# Side-chain requirements for a minibinder against a Vibrio phosphatase-like domain

The target was a Vibrio protein annotated as a beta-lactamase hydrolase-like protein with a phosphatase-like domain, and the sequence used may represent a single domain of it.

Target sequence: MNITKIAENYSVSPQIAVQDIATIKEMGFDGIVCNRPNGEEQGQPLFDELMLEAANQGIDIVAIPMNGPEVTMPMVEQFNQFMQQHQRVLAFCRTGNRSSIIWKAALAVN

Starting sequence of the 68-residue minibinder: DDDEYTEDELERAAERFMRNFREYIAERRRRGNGKDDDGRDRAEEEMAERILIAFRAALLASLEERED

The site comprised the target's G68–T72 loop, the helix beginning at M73, a basic patch around R94 and R98, and a helical face running from I101 to V109. The binder met it with an acidic N-terminal loop and two helices. All structures and outcomes described here were computed, and no affinity was measured. Each variant was compared with the parent sequence, meaning the best design at that point.

## The N-terminal loop and the helical faces

The first edit, Y5M, replaced a binder loop tyrosine that lay against target G68, P69 and I101. Relative to the parent sequence, it greatly lowered predicted affinity and was discarded. The variant could not be placed reliably on the target. A flexible methionine was probably a poor substitute for a flat ring spanning the target's loop and helix.

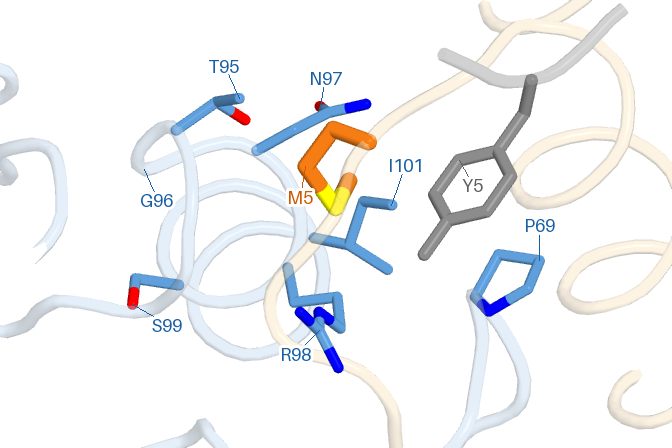
Y5M is overlaid on the parent pose near target P69, N97, R98 and I101, with the old side chain in gray, the new one in orange and target residues in blue. The close-ups each come from a single predicted structure, whose polar contacts are dashed; only those that persist from model to model count as bonds in the text.

F55S altered a residue of binder helix 2 that contacted target I101, K104 and A105. The variant's computed affinity came out far behind that of the parent, so F55 stayed. No dependable binding geometry emerged, but a small, polar serine would presumably have left this largely nonpolar surface uncovered.

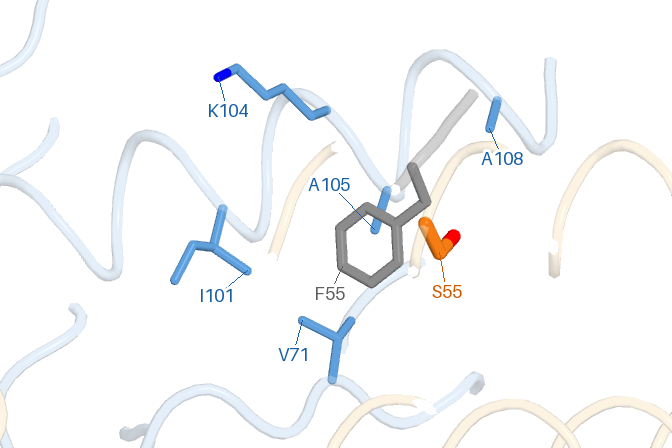
F55S is shown with target V71, I101, K104, A105 and A108.

E4L changed a binder loop glutamate that only grazed target R94. Predicted affinity fell, and the edit was dropped. The variant's placement was uncertain, and so faint an original contact did not explain the loss, although removing negative charge near the basic patch may have contributed.

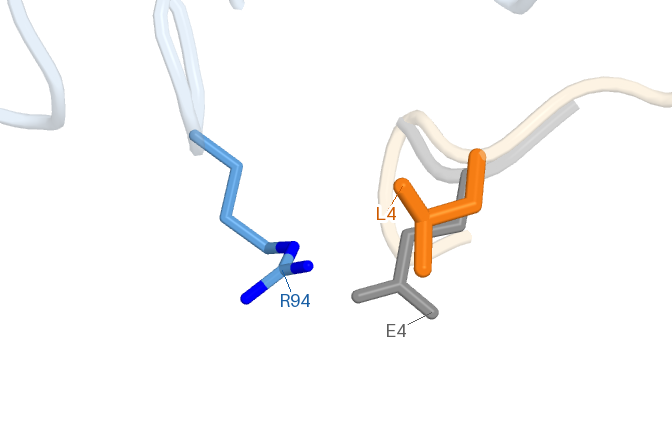
E4L is shown beside target R94.

L10F enlarged a residue of binder helix 1 that rested on target P69. With phenylalanine present, the modelled hold on the target loosened sharply, and leucine was retained. The complex was no longer well defined, possibly because the space beside the proline could not accommodate a rigid ring.

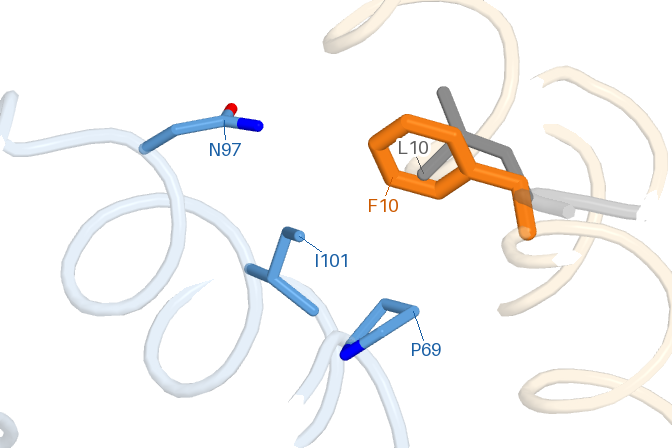
L10F is shown with target P69, N97 and I101.

D2Y replaced a binder loop aspartate that formed salt bridges with target R94 and R98 while lying near the like-charged E40. Where this edit was made, expected affinity declined, and the parent was kept. No trustworthy pose was obtained. A bulky aromatic group may have been ill suited to these charged surroundings.

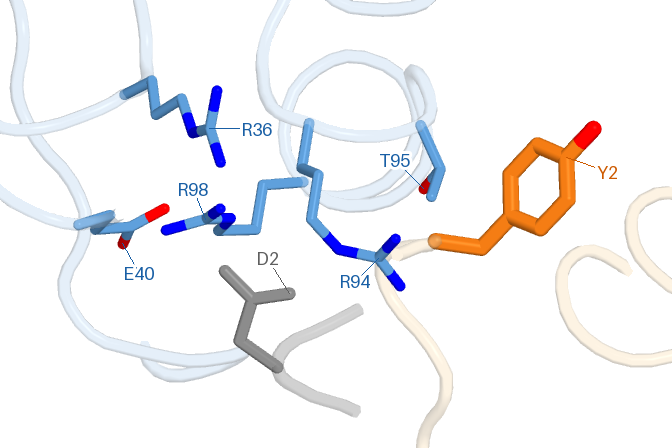
D2Y is overlaid on the parent pose among target R36, E40, R94, T95 and R98.

N20I/F55M edited both binder helices. N20 had contacted target T72 and hydrogen-bonded to the M73 backbone, while F55 had covered target I101, K104 and A105. The predicted change in binding was a large decrease, and neither edit was kept. The variant had no convincing bound arrangement. Isoleucine lacks a hydrogen-bonding side chain and methionine lacks the ring's broad face, so either or both could have been responsible.

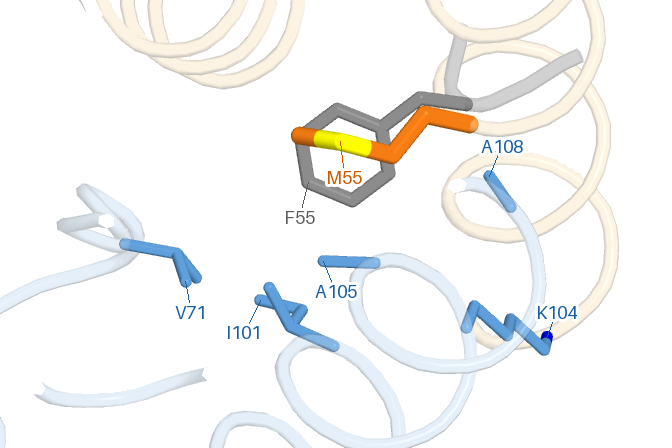
F55M is shown with target V71, I101, K104, A105 and A108.

F17H changed a helix 1 residue seated among target V71, M73, V76, A105 and V109. Against the parent baseline, it lowered computed affinity substantially and was set aside. Its new contacts could not be assigned with confidence. The likely cost was burying a polar ring among hydrophobic side chains that offered it no good hydrogen-bonding partner.

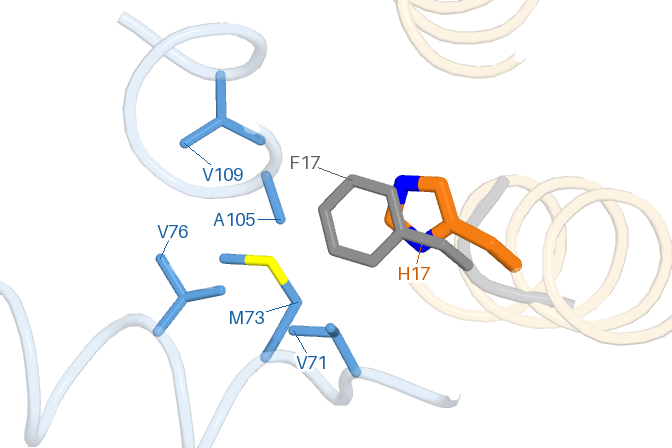
F17H is overlaid on the parent pose among target V71, M73, V76, A105 and V109.

D3Y replaced a binder loop aspartate nestled against target R94, T95, N97 and R98. It had hydrogen-bonded to T95 and the R94 and T95 backbones, bonded through its own backbone to N97, and formed a salt bridge with R98. The variant came out far behind in predicted affinity and was rejected. No reliable pose remained. Tyrosine may have been too large for this niche, although this variant alone could not separate added bulk from lost polar bonds.

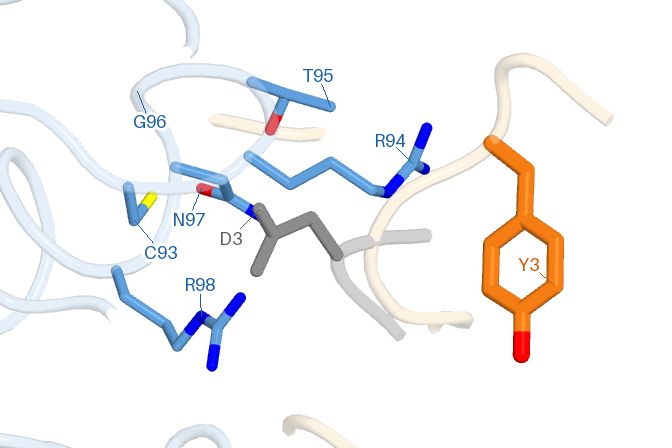
D3Y is overlaid on the parent pose beside target residues C93 through R98.

S62E placed a charge on helix 2, where serine had made only glancing contact with target N97 and K104. Modelled affinity fell, so serine stayed. The binding geometry was unresolved, and the contacts offered no clear explanation. The longer side chain may have crowded the interface despite the nearby lysine.

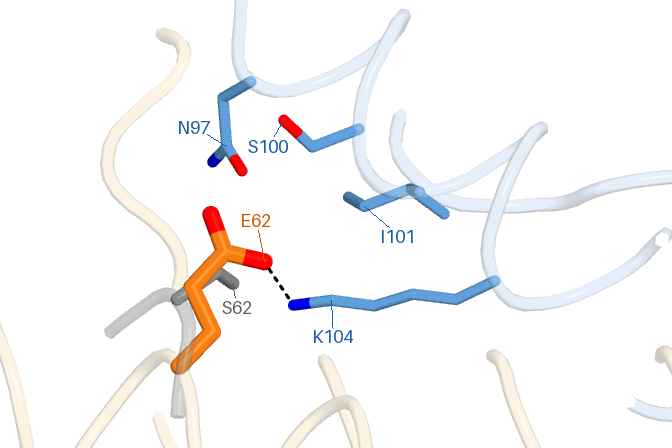
S62E is shown with target N97, S100, I101 and K104.

## The rim of the interface

N20S shortened the helix 1 residue that touched target T72 and hydrogen-bonded to the M73 backbone. With serine present, the binder's predicted hold tightened greatly, and this variant became the parent sequence. Serine preserved both interactions. Elsewhere, binder F17 gained contact with target T72, and binder D2 lost its salt bridge to R94. The smaller side chain plausibly let the helix settle more closely without giving up the hydrogen bond.

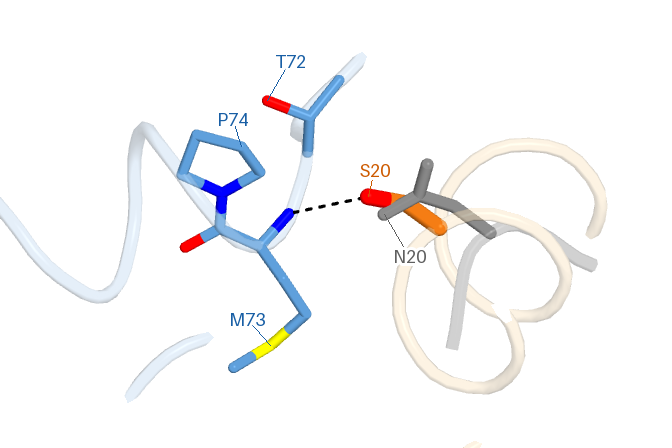
N20S is shown with target T72, M73 and P74.

F21Y/A54R combined an edit on helix 1, where F21 lay against target M73 and V109, with one on helix 2, where A54 had no persistent partner. Computed affinity came out ahead of the parent, and both edits were carried forward alongside N20S. Y21 kept the ring's contacts, while R54 reached target A108 and hydrogen-bonded to its backbone. Arginine suits the exposed carbonyls at the end of a helix, which could account for the gain, but neither edit was tested alone.

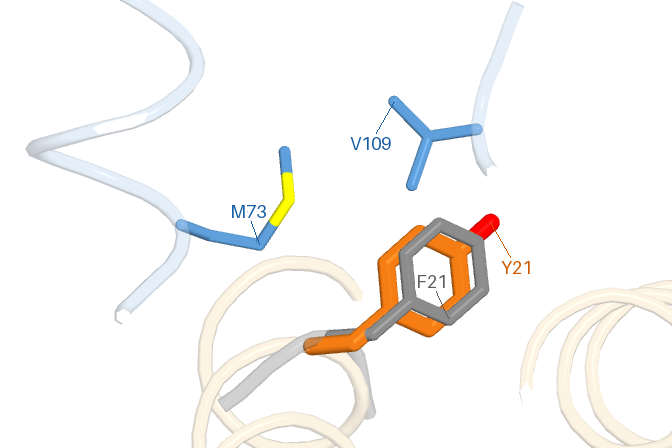
F21Y is shown with target M73 and V109.

D2N/E9L removed two negative charges from the binder. In this parent, loop residue D2 only brushed target R94, and helix 1 residue E9 only brushed P69. Predicted affinity stayed about level, and the pair was not adopted. N2 remained marginal, whereas L9 settled against P69. Binder L10 also gained contact with P69, and Y5 with target N97. Either the extra packing was worth little or the two edits offset each other.

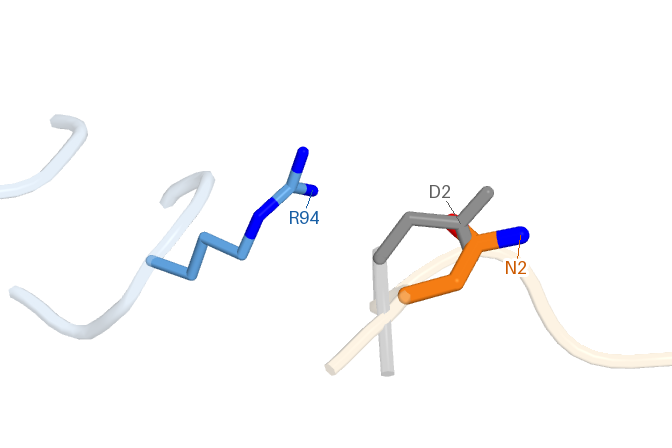
D2N is shown beside target R94.

## The hydrophobic centre and its neighbours

F17L altered the helix 1 phenylalanine that now touched target V71, T72, M73, V76, A105 and V109. With this edit, modelled affinity climbed, and L17 joined the parent sequence. Leucine contacted only T72, A105 and V109. Binder S20 gained packing against target M73, while Y21 lost its contact with V109. Taken with F17H, this suggested that the position needed hydrophobicity more than a ring, and that a compact side chain fitted better despite touching less of the target.

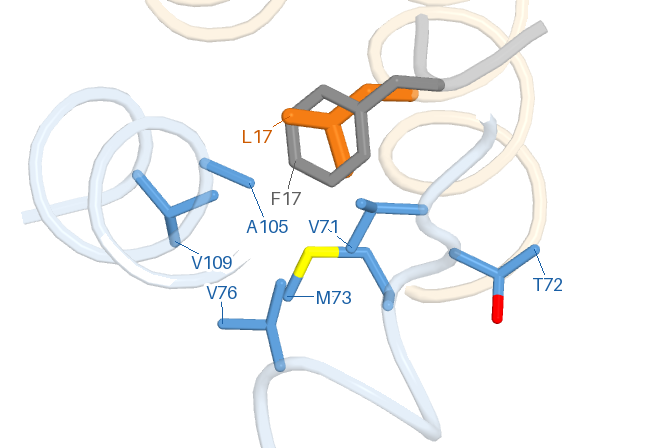
F17L is shown among target V71, T72, M73, V76, A105 and V109.

Y5F removed the hydroxyl from the binder loop ring lying on target G68, P69 and I101. Essentially no change in binding was predicted, and tyrosine was retained. Phenylalanine kept those contacts and added one with target R98. Together with Y5M, the result pointed to the aromatic ring as the useful feature and the hydroxyl as dispensable.

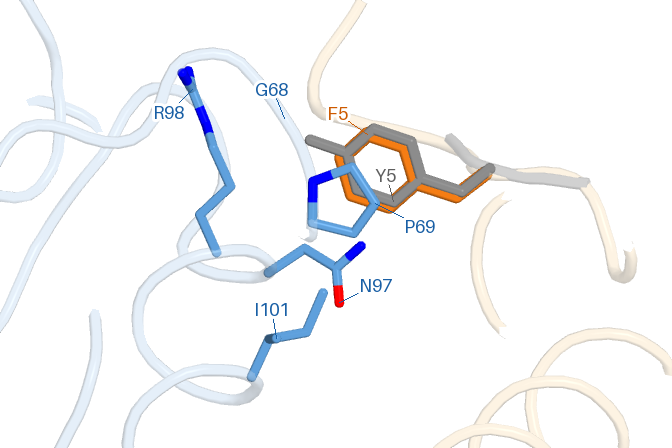
Y5F is shown with target G68, P69, N97, R98 and I101.

A58S added a hydroxyl to a helix 2 residue adjoining target K104. It kept expected affinity near the parent baseline and was not carried forward. Serine touched the same lysine without gaining a hydrogen bond, so either small side chain appeared adequate.

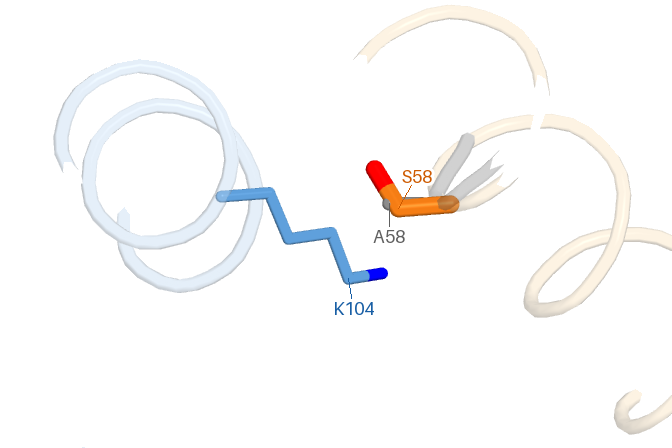
A58S is shown beside target K104.

## The basic patch and the binder's outer surface

D2E lengthened the loop aspartate, which in this parent again formed salt bridges with target R94 and R98 and lay near E40. The variant came out roughly even in computed affinity, and D2 stayed. Glutamate paired only with R94 and was no longer close to E40. Since the variant containing D2N had also been neutral, the D2Y penalty more likely reflected tyrosine's size or character than the loss of a particular salt bridge.

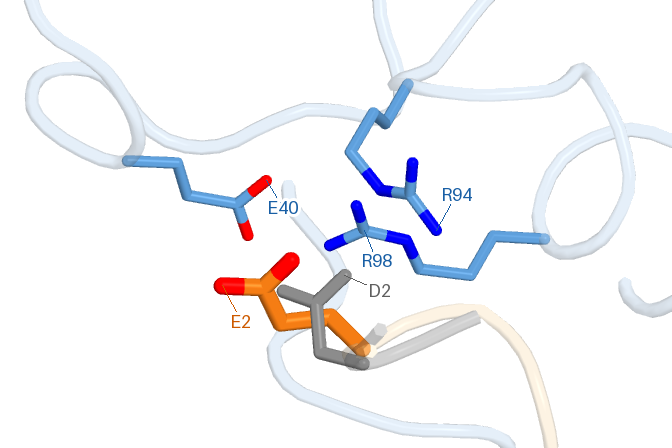
D2E is shown with target E40, R94 and R98.

D3A truncated the neighbouring aspartate, which lay against target T95, N97 and R98, with hydrogen bonds to the first two and a salt bridge to the last. Predicted affinity stayed approximately level, and the parent was unchanged. Alanine made only fleeting contact with target R94, T95 and N97. The polar network therefore seemed to contribute little net benefit, perhaps because stripping water from a carboxylate is costly. Bulk became the likelier explanation for D3Y, although that edit had been made in an earlier parent.

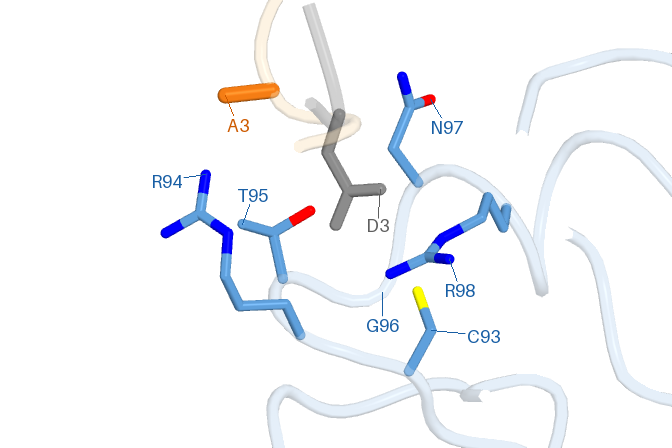
D3A is shown beside target residues C93 through R98.

E11D/E49S changed one glutamate on each binder helix, neither in sustained contact with the target. With both edits present, the modelled hold remained much the same, and they were not adopted. The new residues also had no lasting contacts, consistent with positions outside the interface.

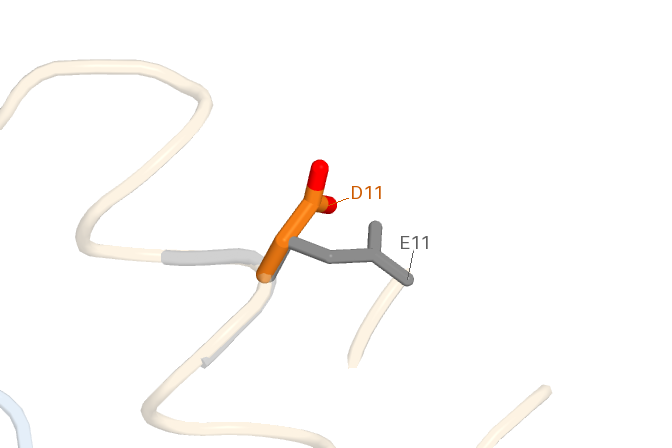
E11D is shown with no target residue close enough to be drawn.

## The interface as a whole

The best design carried L17, S20, Y21 and R54 from the edits F17L/N20S/F21Y/A54R. It had a confidently modelled interface and was predicted to bind far better than the starting design.

Final sequence: DDDEYTEDELERAAERLMRSYREYIAERRRRGNGKDDDGRDRAEEEMAERILIRFRAALLASLEERED

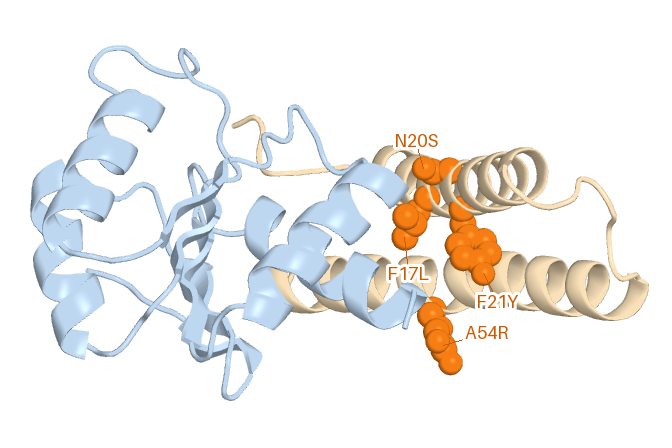
The final complex is shown with the target in pale blue, the binder in pale orange and the side chains that differ from the start as orange spheres.

The predictions favored a binder that covered the target's nonpolar surface with well-fitted side chains. These were an aromatic ring at binder position 5 against target P69 and I101, leucine at 10 beside P69, leucine at 17 against A105 and V109, and phenylalanine at 55 across I101, K104 and A105. At the rim, they favored a small hydrogen-bonding serine at 20, facing the target's M73 backbone. Binder Y21 and R54 were favored as a pair, with the arginine reaching the backbone of target A108 and N110 in the final model.

The predictions disfavored polar replacements at binder positions 17 and 55, loss of the ring at 5, aromatic bulk at 2, 3 and 10, leucine at 4 and glutamate at 62, all as tested in the starting design. At the target's basic patch, avoiding bulky side chains appeared to matter more than preserving every salt bridge.